Interviewer: How does an antibody grip a helical surface where lysines and glutamates sit side by side, so that a charge suited to one neighbour may repel the next? That is the problem posed by salivary protein 15a from Phlebotomus duboscqi.

The target sequence is: ETPSQKCEEKYKGNTDKISCLHHCKYQYYGFIDVNYNIAQSEIRKFSNVLMDYGVVDKSKKRELKKVMHECAKQVKKEARKDSHWLNCRTSINYYRCVLTSKLIGPQRFDKAIQDYDKTISV

The starting antibody Fv is: VH: QVQLVQSGAEVKKPGASVKVSCKASGYNLLFGYAEWVRQAPRQGLEWMGEINLVLDRTRLNQKFKDRVTMTRDTSTSTVYMELSSLRSEDTAVYYCARDYPSITMAYWGQGTLVTVSS VL: DIVMTQTPLSLSVTPGQPASISCRSSQSLLFDGSENILYWYLHKPGQPPQLLIYEASNRFSGVPDRFSGSGSGTDFTLKISRVEAEDVGVYYCMQDLRAPNTFGGGTKVEIK

Modelled complex:
């Protein structure tokens, strides 16, 4: 089954946990780890997927990774300033931050993630 | 090169409102924080608040409570600070500041003098 | 609120001599065991404030190497190894660990 199938089954009937559904998928994609951390390996994986699926041109690799690195720092800062540890909202806030980049077309992004999801067996 | 350009000086009467703008250029500026800091005559720097440009979420200094509003317009790369119910002690130079890849208040606008007098 | 206390309130320095400014916070500024969320700014006459040091010890781009920051937890120091005429102004420490962000009271540096 795909990450989407697995995560949707895990959170079936629970619309109040949409952020946790997002984290569940992103964790299986390798874009965030199980403890909500975003290190160099997660950034490398996410950037490679976007480039491999044609969302961002490979000539923009350094710029894309810089955006992802800064977005990772921003979600950590936001949690710190609220006196909260990282949680399920981390993944969706990270995603929102990355999508603010002019490098990324939202239509191409959604299709790429859907296609990537289908390549993963969990 | 990042540049922050603020709106011009203003003279206001007590009880009025002022809205200061801060336009950013020279950087991909849709994420991070914008901050507002003021300095009254012969005083130190005072943080007024910040806005998270991704989440459109503010954190404000309780000293100002309901008198301050911060907003953003992503289409023009501009942030705004509005201070209402002005008092003479609100006379100050108001600065906007922006992050440089997660480094807080790395870039500063030129400042906007707001004078409140009757 | 985290209270930031700077000493001294003013310095009068002969050009070429060192200067040292202390900043003490009412709570530890060490985050996650690794980063001190402490900044140093210089406010020169007629200019907006400018960033000198971020996260206690890192010089911001373009800042001369005569400026250095040190310290951890609650006690922080900014040093200027050789004060120059262009270093005149008011120096502020600032914490960004918890809202509201707070500045120290400032240290005015003048040339004798």
């Amino acid at each position: 089954e795909t990450p989407s199938q697995k995560c949707e089954e895990k959170y079936k009937g629970n619309t109040d946990k949409i952020s946790c559904l997002h984290h569940c998928k992103y964790q299986y994609y390798g874009f965030i780890d199980v403890n909500y951390n975003i290190a160099q390996s997660e950034i490398r994986k996410f950037s490679n997927v976007l480039m491999d699926y044609g969302v961002v041109d490979k000539s923009k690799k350094r710029e894309l990774k810089k955006v992802m690195h800064e977005c990772a720092k921003q979600v950590k800062k936001e949690a710190r300033k609220d006196s909260h540890w990282l949680n399920c909202r981390t993944s969706i806030n990270y995603y929102r931050c990355v999508l603010t980049s002019k490098l990324i077309g939202p239509q191409r992004f959604d299709k790429a993630i859907q296609d990537y999801d289908k390549t993963i067996s969990v | 090169q990042v540049q922050l350009v603020q709106s011009g000086a203003e003279v206001k009467k007590p009880g009025a409102s002022v809205k200061v703008s801060c336009k950013a250029s020279g950087y991909n500026l849709l994420f991070g924080y914008a901050e507002w800091v003021r300095q009254a005559p012969r005083q130190g720097l005072e943080w007024m608040g910040e806005i998270n440009l991704v989440l459109d979420r503010t954190r404000l200094n309780q000293k100002f409570k309901d008198r301050v509003t911060m907003t953003r317009d992503t289409s023009t790369s501009t942030v705004y600070m509005e201070l209402s119910s002005l008092r003479s002690e609100d006379t100050a130079v108001y600065y906007c500041a922006r992050d440089y890849p997660s480094i807080t208040m790395a870039y500063w606008g030129q400042g906007t003098l707001v004078t409140v007098s009757s | 609120d985290i209270v930031m206390t700077q000493t001294p309130l003013s310095l009068s320095v002969t050009p070429g001599q060192p200067a040292s400014i202390s900043c003490r916070s009412s709570q530890s500024l060490l985050f996650d065991g690794s980063e001190n969320i402490l900044y140093w700014y210089l406010h020169k006459p007629g200019q907006p404030p400018q960033l000198l040091i971020y996260e206690a010890s890192n010089r911001f781009s373009g800042v001369p190497d005569r400026f250095s920051g040190s310290g951890s937890g609650t006690d922080f120091t900014l040093k200027i190894s050789r004060v120059e005429a262009e270093d005149v102004g008011v120096y502020y420490c600032m914490q960004d660990l918890r809202a509201p962000n707070t500045f120290g009271g400032g240290t005015k540096v003048e040339i004798k």

Designer: The structures and every change in binding are predictions, with nothing measured. Numbering runs sequentially along each chain. Antibody residues are marked heavy or light, and the rest are the target's. At the start, acidic antibody side chains meet Lys76, Lys77 and Lys81, arginines meet Glu78 and Asp82, and nonpolar ones cover Cys97 and Thr100. Each mutant is built on the best design so far and compared with it.

Interviewer: Heavy Thr104, in CDR-H3, hydrogen-bonds to Lys77. What does heavy T104Y do?

Designer: Computed binding goes down sharply. The mutant has no reliable placement on the target, so there are no contacts to interpret. The ring may be too bulky for the space threonine occupies.

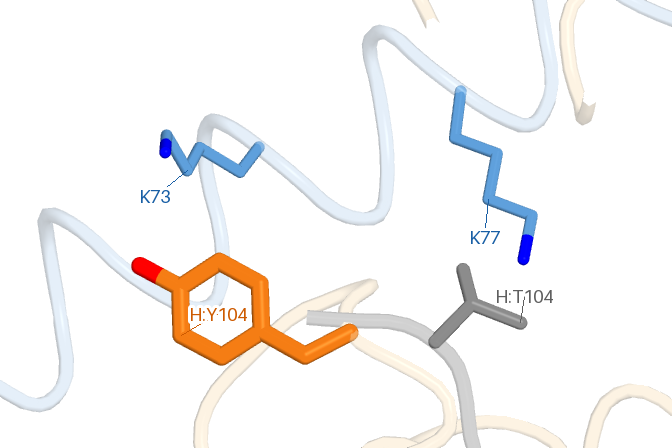
Heavy T104Y, with the old side chain gray, the new one orange, and target Lys73 and Lys77 blue. The close-ups each come from a single predicted structure, whose polar contacts are dashed; the text counts only contacts that most of the models share.

Interviewer: Heavy Tyr33, in CDR-H1, lies against Lys77 and hydrogen-bonds to Glu78. What about heavy Y33Q?

Designer: It ranks about the same and is not kept. Glutamine only grazes both residues, which suggests that the tyrosine's hydrogen bond is dispensable.

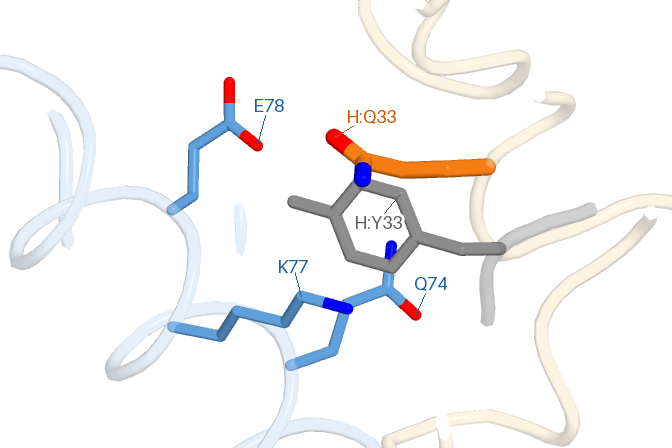
Heavy Y33Q beside target Gln74, Lys77 and Glu78.

Interviewer: Suppose that tyrosine changes through heavy Y33F, together with heavy P101E, where the CDR-H3 proline rests on Glu70.

Designer: Predicted binding is stronger, and both mutations are carried forward. Heavy Phe33 lies against Lys77 and Glu78, plausibly suiting the hydrocarbon stems of these charged side chains. Heavy Glu101 touches Glu70 despite their like charges, so its contacts offer no obvious explanation. This pair alone cannot tell us which mutation helps.

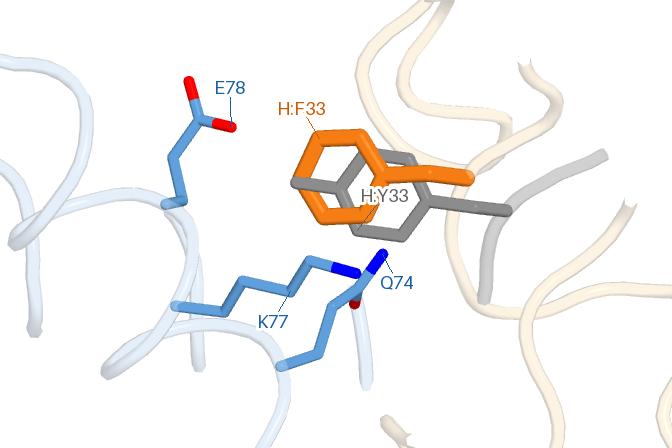
Heavy Y33F beside target Gln74, Lys77 and Glu78.

Interviewer: What if heavy E101P returns the glutamate beside Glu70 to proline?

Designer: That ranks worse, so glutamate contributes in this setting and stays. Proline only brushes Lys73, and heavy Leu55 loses its contacts with Glu78 and Asn93. Removing a repulsion would ordinarily help, so the effect may lie in how the loops settle.

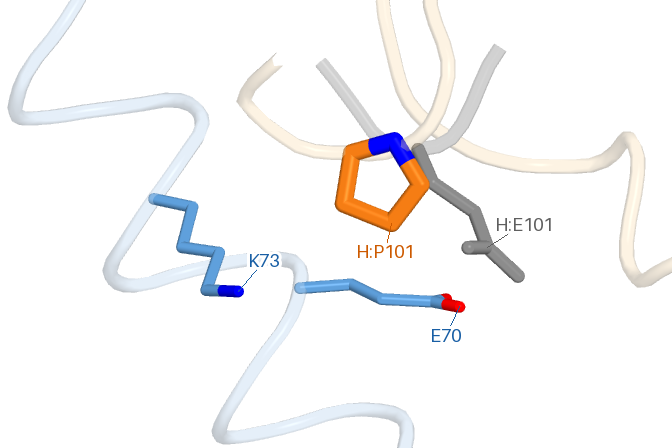
Heavy E101P near target Glu70 and Lys73.

Interviewer: Lys77 has a salt bridge to heavy Asp99 and a hydrogen bond to heavy Thr104. How do heavy D99Q and T104Q fare together?

Designer: They are predicted to destabilize the complex. Heavy Gln104 still hydrogen-bonds to Lys77, but heavy Gln99 has only a faint contact with Glu70. Losing a charged partner for the lysine is a likely cost, though the two mutations are not separated.

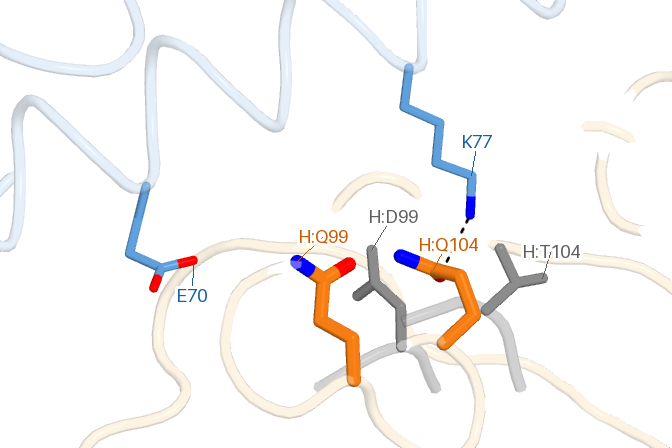
Heavy D99Q and T104Q with target Glu70 and Lys77.

Interviewer: And heavy F33Y with heavy T104D, changing the ring on Lys77 and Glu78 and the threonine bonded to Lys77?

Designer: Computed binding goes down. The tyrosine regains its hydrogen bond to Glu78 and the aspartate forms a salt bridge with Lys77. However, heavy Phe31 leaves Cys71, heavy Val54 leaves Cys97, and heavy Arg57 loses its bridge to Asp82. The new polar contacts may not repay those losses.

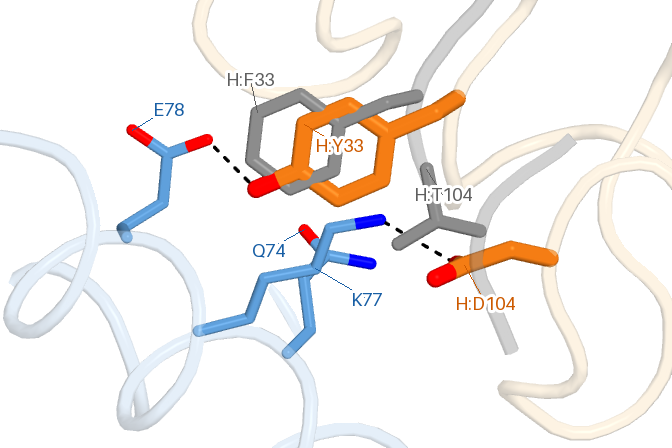
Heavy F33Y and T104D with target Gln74, Lys77 and Glu78.

Interviewer: In CDR-L1, light Phe31 leans on Lys76 and Arg80. What happens with light F31S?

Designer: The mutant is less likely to bind, by the model. Serine hardly reaches Arg80. The ring probably gives those long basic side chains a broad surface that a small polar residue cannot supply.

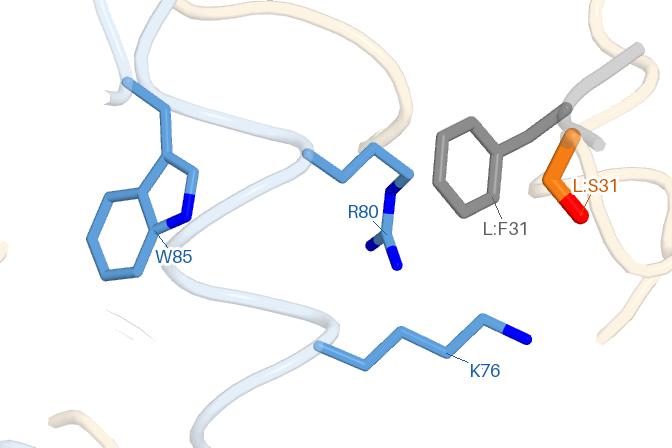
Light F31S near target Lys76, Arg80 and Trp85.

Interviewer: Heavy Leu55, in CDR-H2, contacts Glu78 and Asn93. What does heavy L55T change?

Designer: Predicted binding is essentially unchanged, and leucine stays. Threonine just skims Asn93 and Arg96, while heavy Val54 gains a backbone hydrogen bond to Arg96 and heavy Phe31 and Phe33 settle against Gln74. These gains may offset the lost packing.

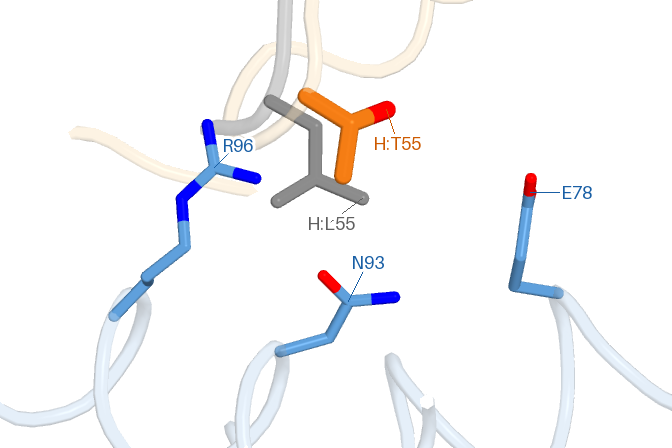
Heavy L55T among target Glu78, Asn93 and Arg96.

Interviewer: Heavy Ser102 sits against Lys73. What about removing its side chain with heavy S102G?

Designer: Computed binding goes up, making this the best design so far. Glycine scarcely touches Lys73, while heavy Glu35 gains a salt bridge to Lys77. Glycine allows backbone angles that other residues disfavor, so CDR-H3 may fit more easily, though the contacts do not establish that.

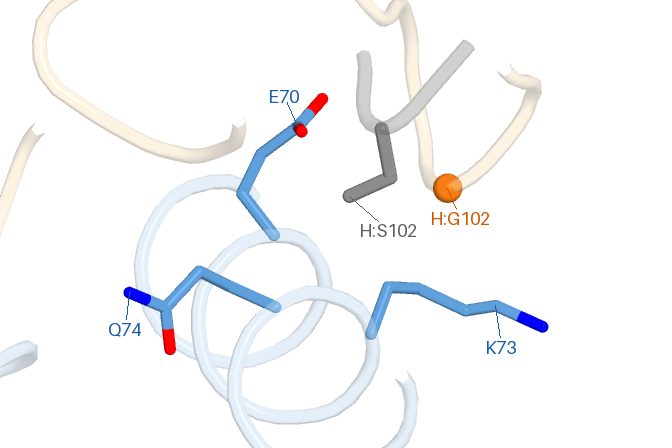
Heavy S102G near target Glu70, Lys73 and Gln74.

Interviewer: Then what does heavy E35D do to the glutamate now bridging to Lys77?

Designer: Predicted binding is weaker. Aspartate keeps the charge but is one carbon shorter, and it makes no lasting target contact. Heavy Phe31 also loses Cys71, so the missing bridge need not be the cause.

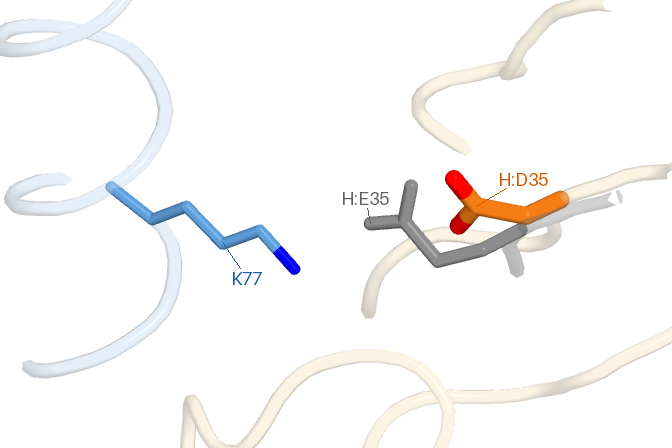
Heavy E35D with target Lys77.

Interviewer: Heavy Val54 touches Gln74 and Cys97, and heavy Leu55 touches Glu78 and Asn93. How does heavy V54Y with L55N rank?

Designer: It ranks far worse. The antibody shifts on the target, with heavy Tyr54 against Asn93 and hydrogen-bonded to Arg96, and heavy Asn55 without a steady partner. Heavy Phe31 comes away from Val67 and Cys71. The larger ring may force the move, but the asparagine could share the blame.

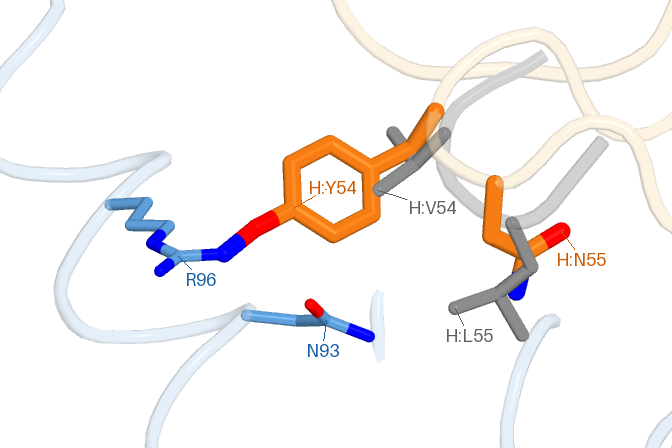
Heavy V54Y and L55N near target Asn93 and Arg96, with the old binder laid onto the new pose.

Interviewer: What about light A99Y, at a CDR-L3 alanine that grazes Lys81, combined with heavy T104Y, at the threonine bonded to Lys77?

Designer: The pair is predicted to destabilize the complex greatly. Light Tyr99 rests on Lys81, but heavy Glu50 loses its salt bridge to that lysine, and heavy Tyr104 hardly meets Lys77. This fits the earlier result for heavy T104Y alone, leaving the light mutation's own effect unknown.

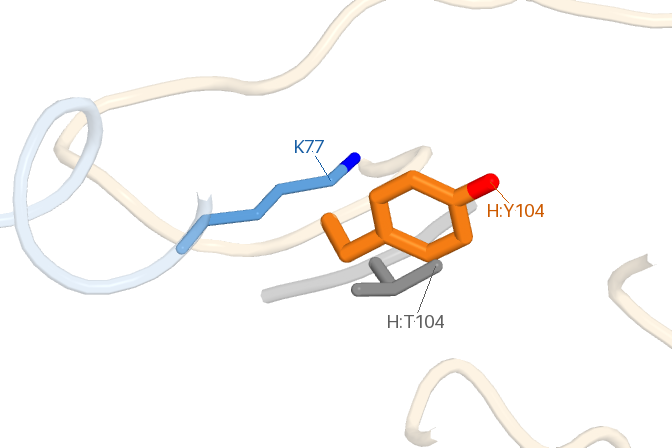
Heavy T104Y with target Lys77.

Interviewer: Heavy Glu101 still sits near the like charge of Glu70. What if heavy E101K reverses its charge?

Designer: Computed binding goes down slightly. The lysine makes a backbone hydrogen bond to Lys73 but lies near Lys66. On this mixed surface, reversal seems to trade one repulsion for another.

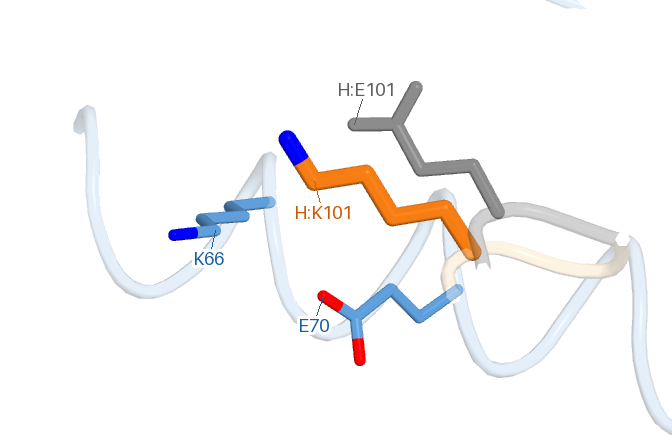
Heavy E101K near target Lys66 and Glu70.

Interviewer: And heavy E35L, which replaces a salt-bridge partner of Lys77 with a nonpolar residue?

Designer: It ranks about level, and glutamate is retained. Leucine has no stable target contact, so this bridge appears dispensable. The contacts do not explain why leucine is tolerated where aspartate is not.

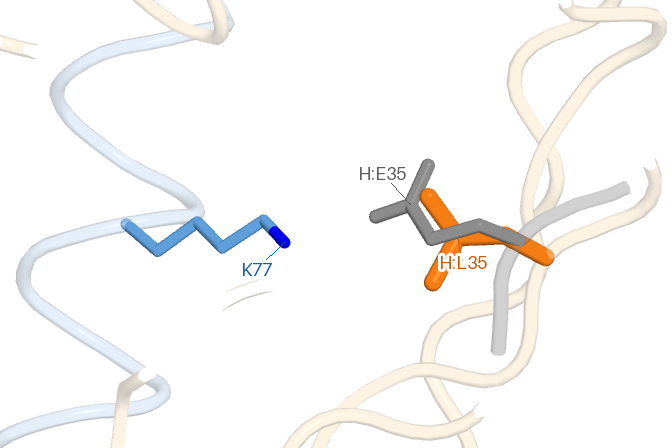
Heavy E35L with target Lys77.

Interviewer: Take heavy V54L, at the valine on Gln74 and Cys97, with heavy T104D, at the hydrogen bond to Lys77. What follows?

Designer: Predicted binding hardly moves, and neither is kept. Leucine preserves the valine's contacts, and aspartate bridges to Lys77 and Arg80. Meanwhile heavy Glu50 loses its bridge to Lys81 and heavy Phe33 leaves Glu78, so gains and losses may cancel.

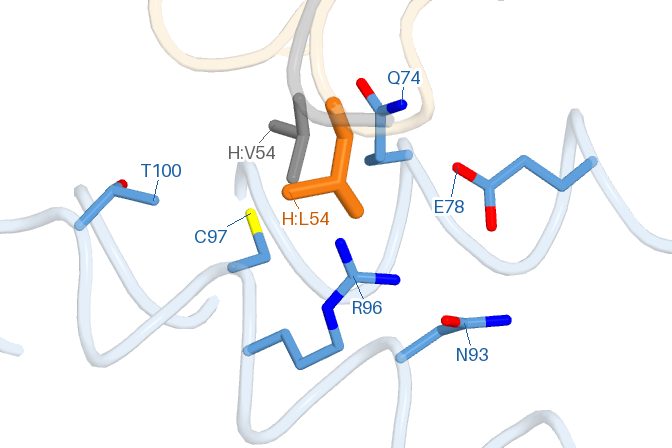
Heavy V54L among target Gln74, Glu78, Asn93, Arg96, Cys97 and Thr100.

Interviewer: Heavy Phe31, in CDR-H1, covers Val67, Glu70, Cys71 and Cys97. What does heavy F31I do?

Designer: This mutant is more likely to bind, by the model, and becomes the best design so far. Isoleucine keeps Glu70 and both cysteines while exchanging Val67 for Gln74, which heavy Phe33 now touches too. A compact, branched side chain may fit this patch between helices better than a flat ring.

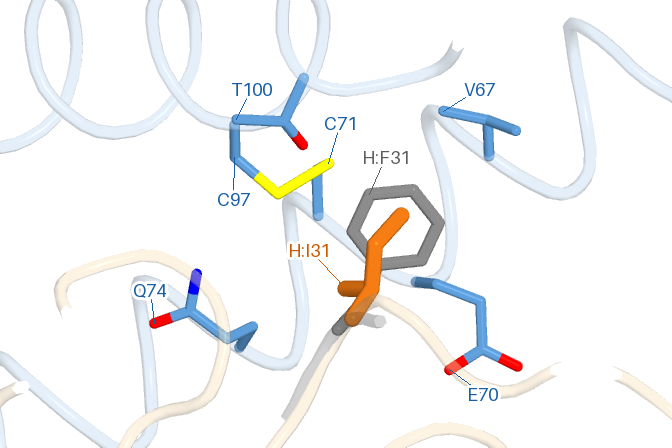
Heavy F31I among target Val67, Glu70, Cys71, Gln74, Cys97 and Thr100.

Interviewer: Heavy Glu101 now has a backbone hydrogen bond to Glu70, with their charges still close. How does heavy E101P fare here?

Designer: Computed binding is about the same, so glutamate remains. Proline now lies against Glu70 and Lys73, and heavy Leu55 regains Asn93. The same mutation ranked worse earlier, which suggests that its effect depends on the surrounding loops.

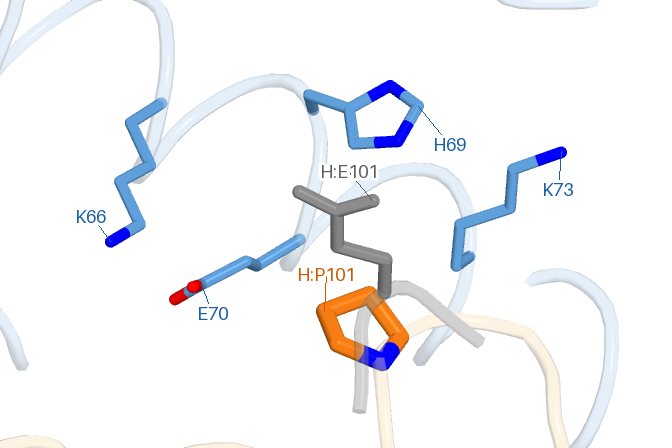
Heavy E101P near target Lys66, His69, Glu70 and Lys73.

Interviewer: Heavy Ile31 sits on the cysteine patch, while heavy Arg59 bridges to Glu78 and touches Lys81. What about heavy I31Y with R59E?

Designer: Predicted binding is much weaker. Tyrosine hydrogen-bonds to Glu70 and keeps Cys97, but gives up Cys71 and Gln74. Heavy Glu59 loses the bridge and only brushes Lys81 and Asp82. Poorer packing, the charge reversal or both could be responsible.

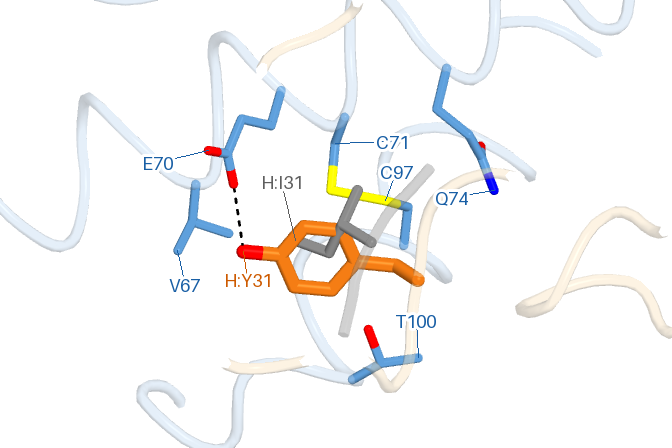
Heavy I31Y among target Val67, Glu70, Cys71, Gln74, Cys97 and Thr100.

Interviewer: Heavy Phe33 lies across Gln74, Lys77 and Glu78. What is the effect of heavy F33E?

Designer: Computed binding goes down steeply. Glutamate forms a salt bridge with Lys77 but also sits near Glu78. Since neutral glutamine was tolerated here in the starting design, the charge is a likelier culprit than loss of the ring alone.

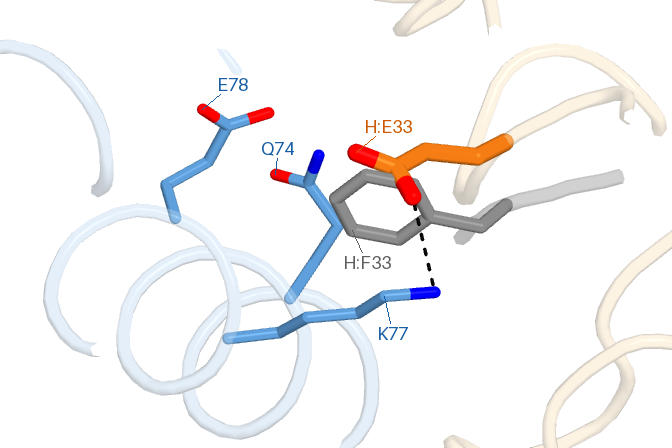
Heavy F33E beside target Gln74, Lys77 and Glu78.

Interviewer: Which design ranks best overall?

Designer: The one carrying heavy F31I, Y33F, P101E and S102G. It ranks far better than the start, and its interface is predicted with confidence.

Its sequence is: VH: QVQLVQSGAEVKKPGASVKVSCKASGYNLLIGFAEWVRQAPRQGLEWMGEINLVLDRTRLNQKFKDRVTMTRDTSTSTVYMELSSLRSEDTAVYYCARDYEGITMAYWGQGTLVTVSS VL: DIVMTQTPLSLSVTPGQPASISCRSSQSLLFDGSENILYWYLHKPGQPPQLLIYEASNRFSGVPDRFSGSGSGTDFTLKISRVEAEDVGVYYCMQDLRAPNTFGGGTKVEIK

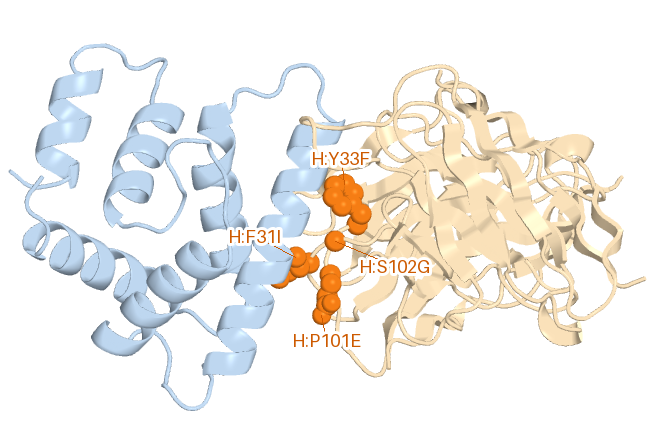
The whole final complex, with the target pale blue, the binder pale orange, and side chains that differ from the start as orange spheres.

Interviewer: What does this target want from a binder?

Designer: The predictions favor well-fitted nonpolar side chains amid the charges: isoleucine at heavy 31 against Cys71 and Cys97, phenylalanine at heavy 33 across Gln74, Lys77 and Glu78, a modest aliphatic residue at heavy 54, and a ring at light 31 against Arg80. In CDR-H3 they favor glycine at heavy 102 and a small polar residue at heavy 104.

They also favor keeping the charge pairs, with heavy Asp99, heavy Glu50 and light Asp96 facing the Lys77 and Lys81 patch, and heavy Arg57 and Arg59 facing Glu78, although no single mutation isolates these. Heavy 55 and 101 allow some latitude. The predictions argue against tyrosine at heavy 104, glutamate at heavy 33, aspartate at heavy 35 and serine at light 31. On a surface this mixed, an added salt bridge does not ensure stronger predicted binding, so weigh it against the neighbouring charges and the packing it displaces.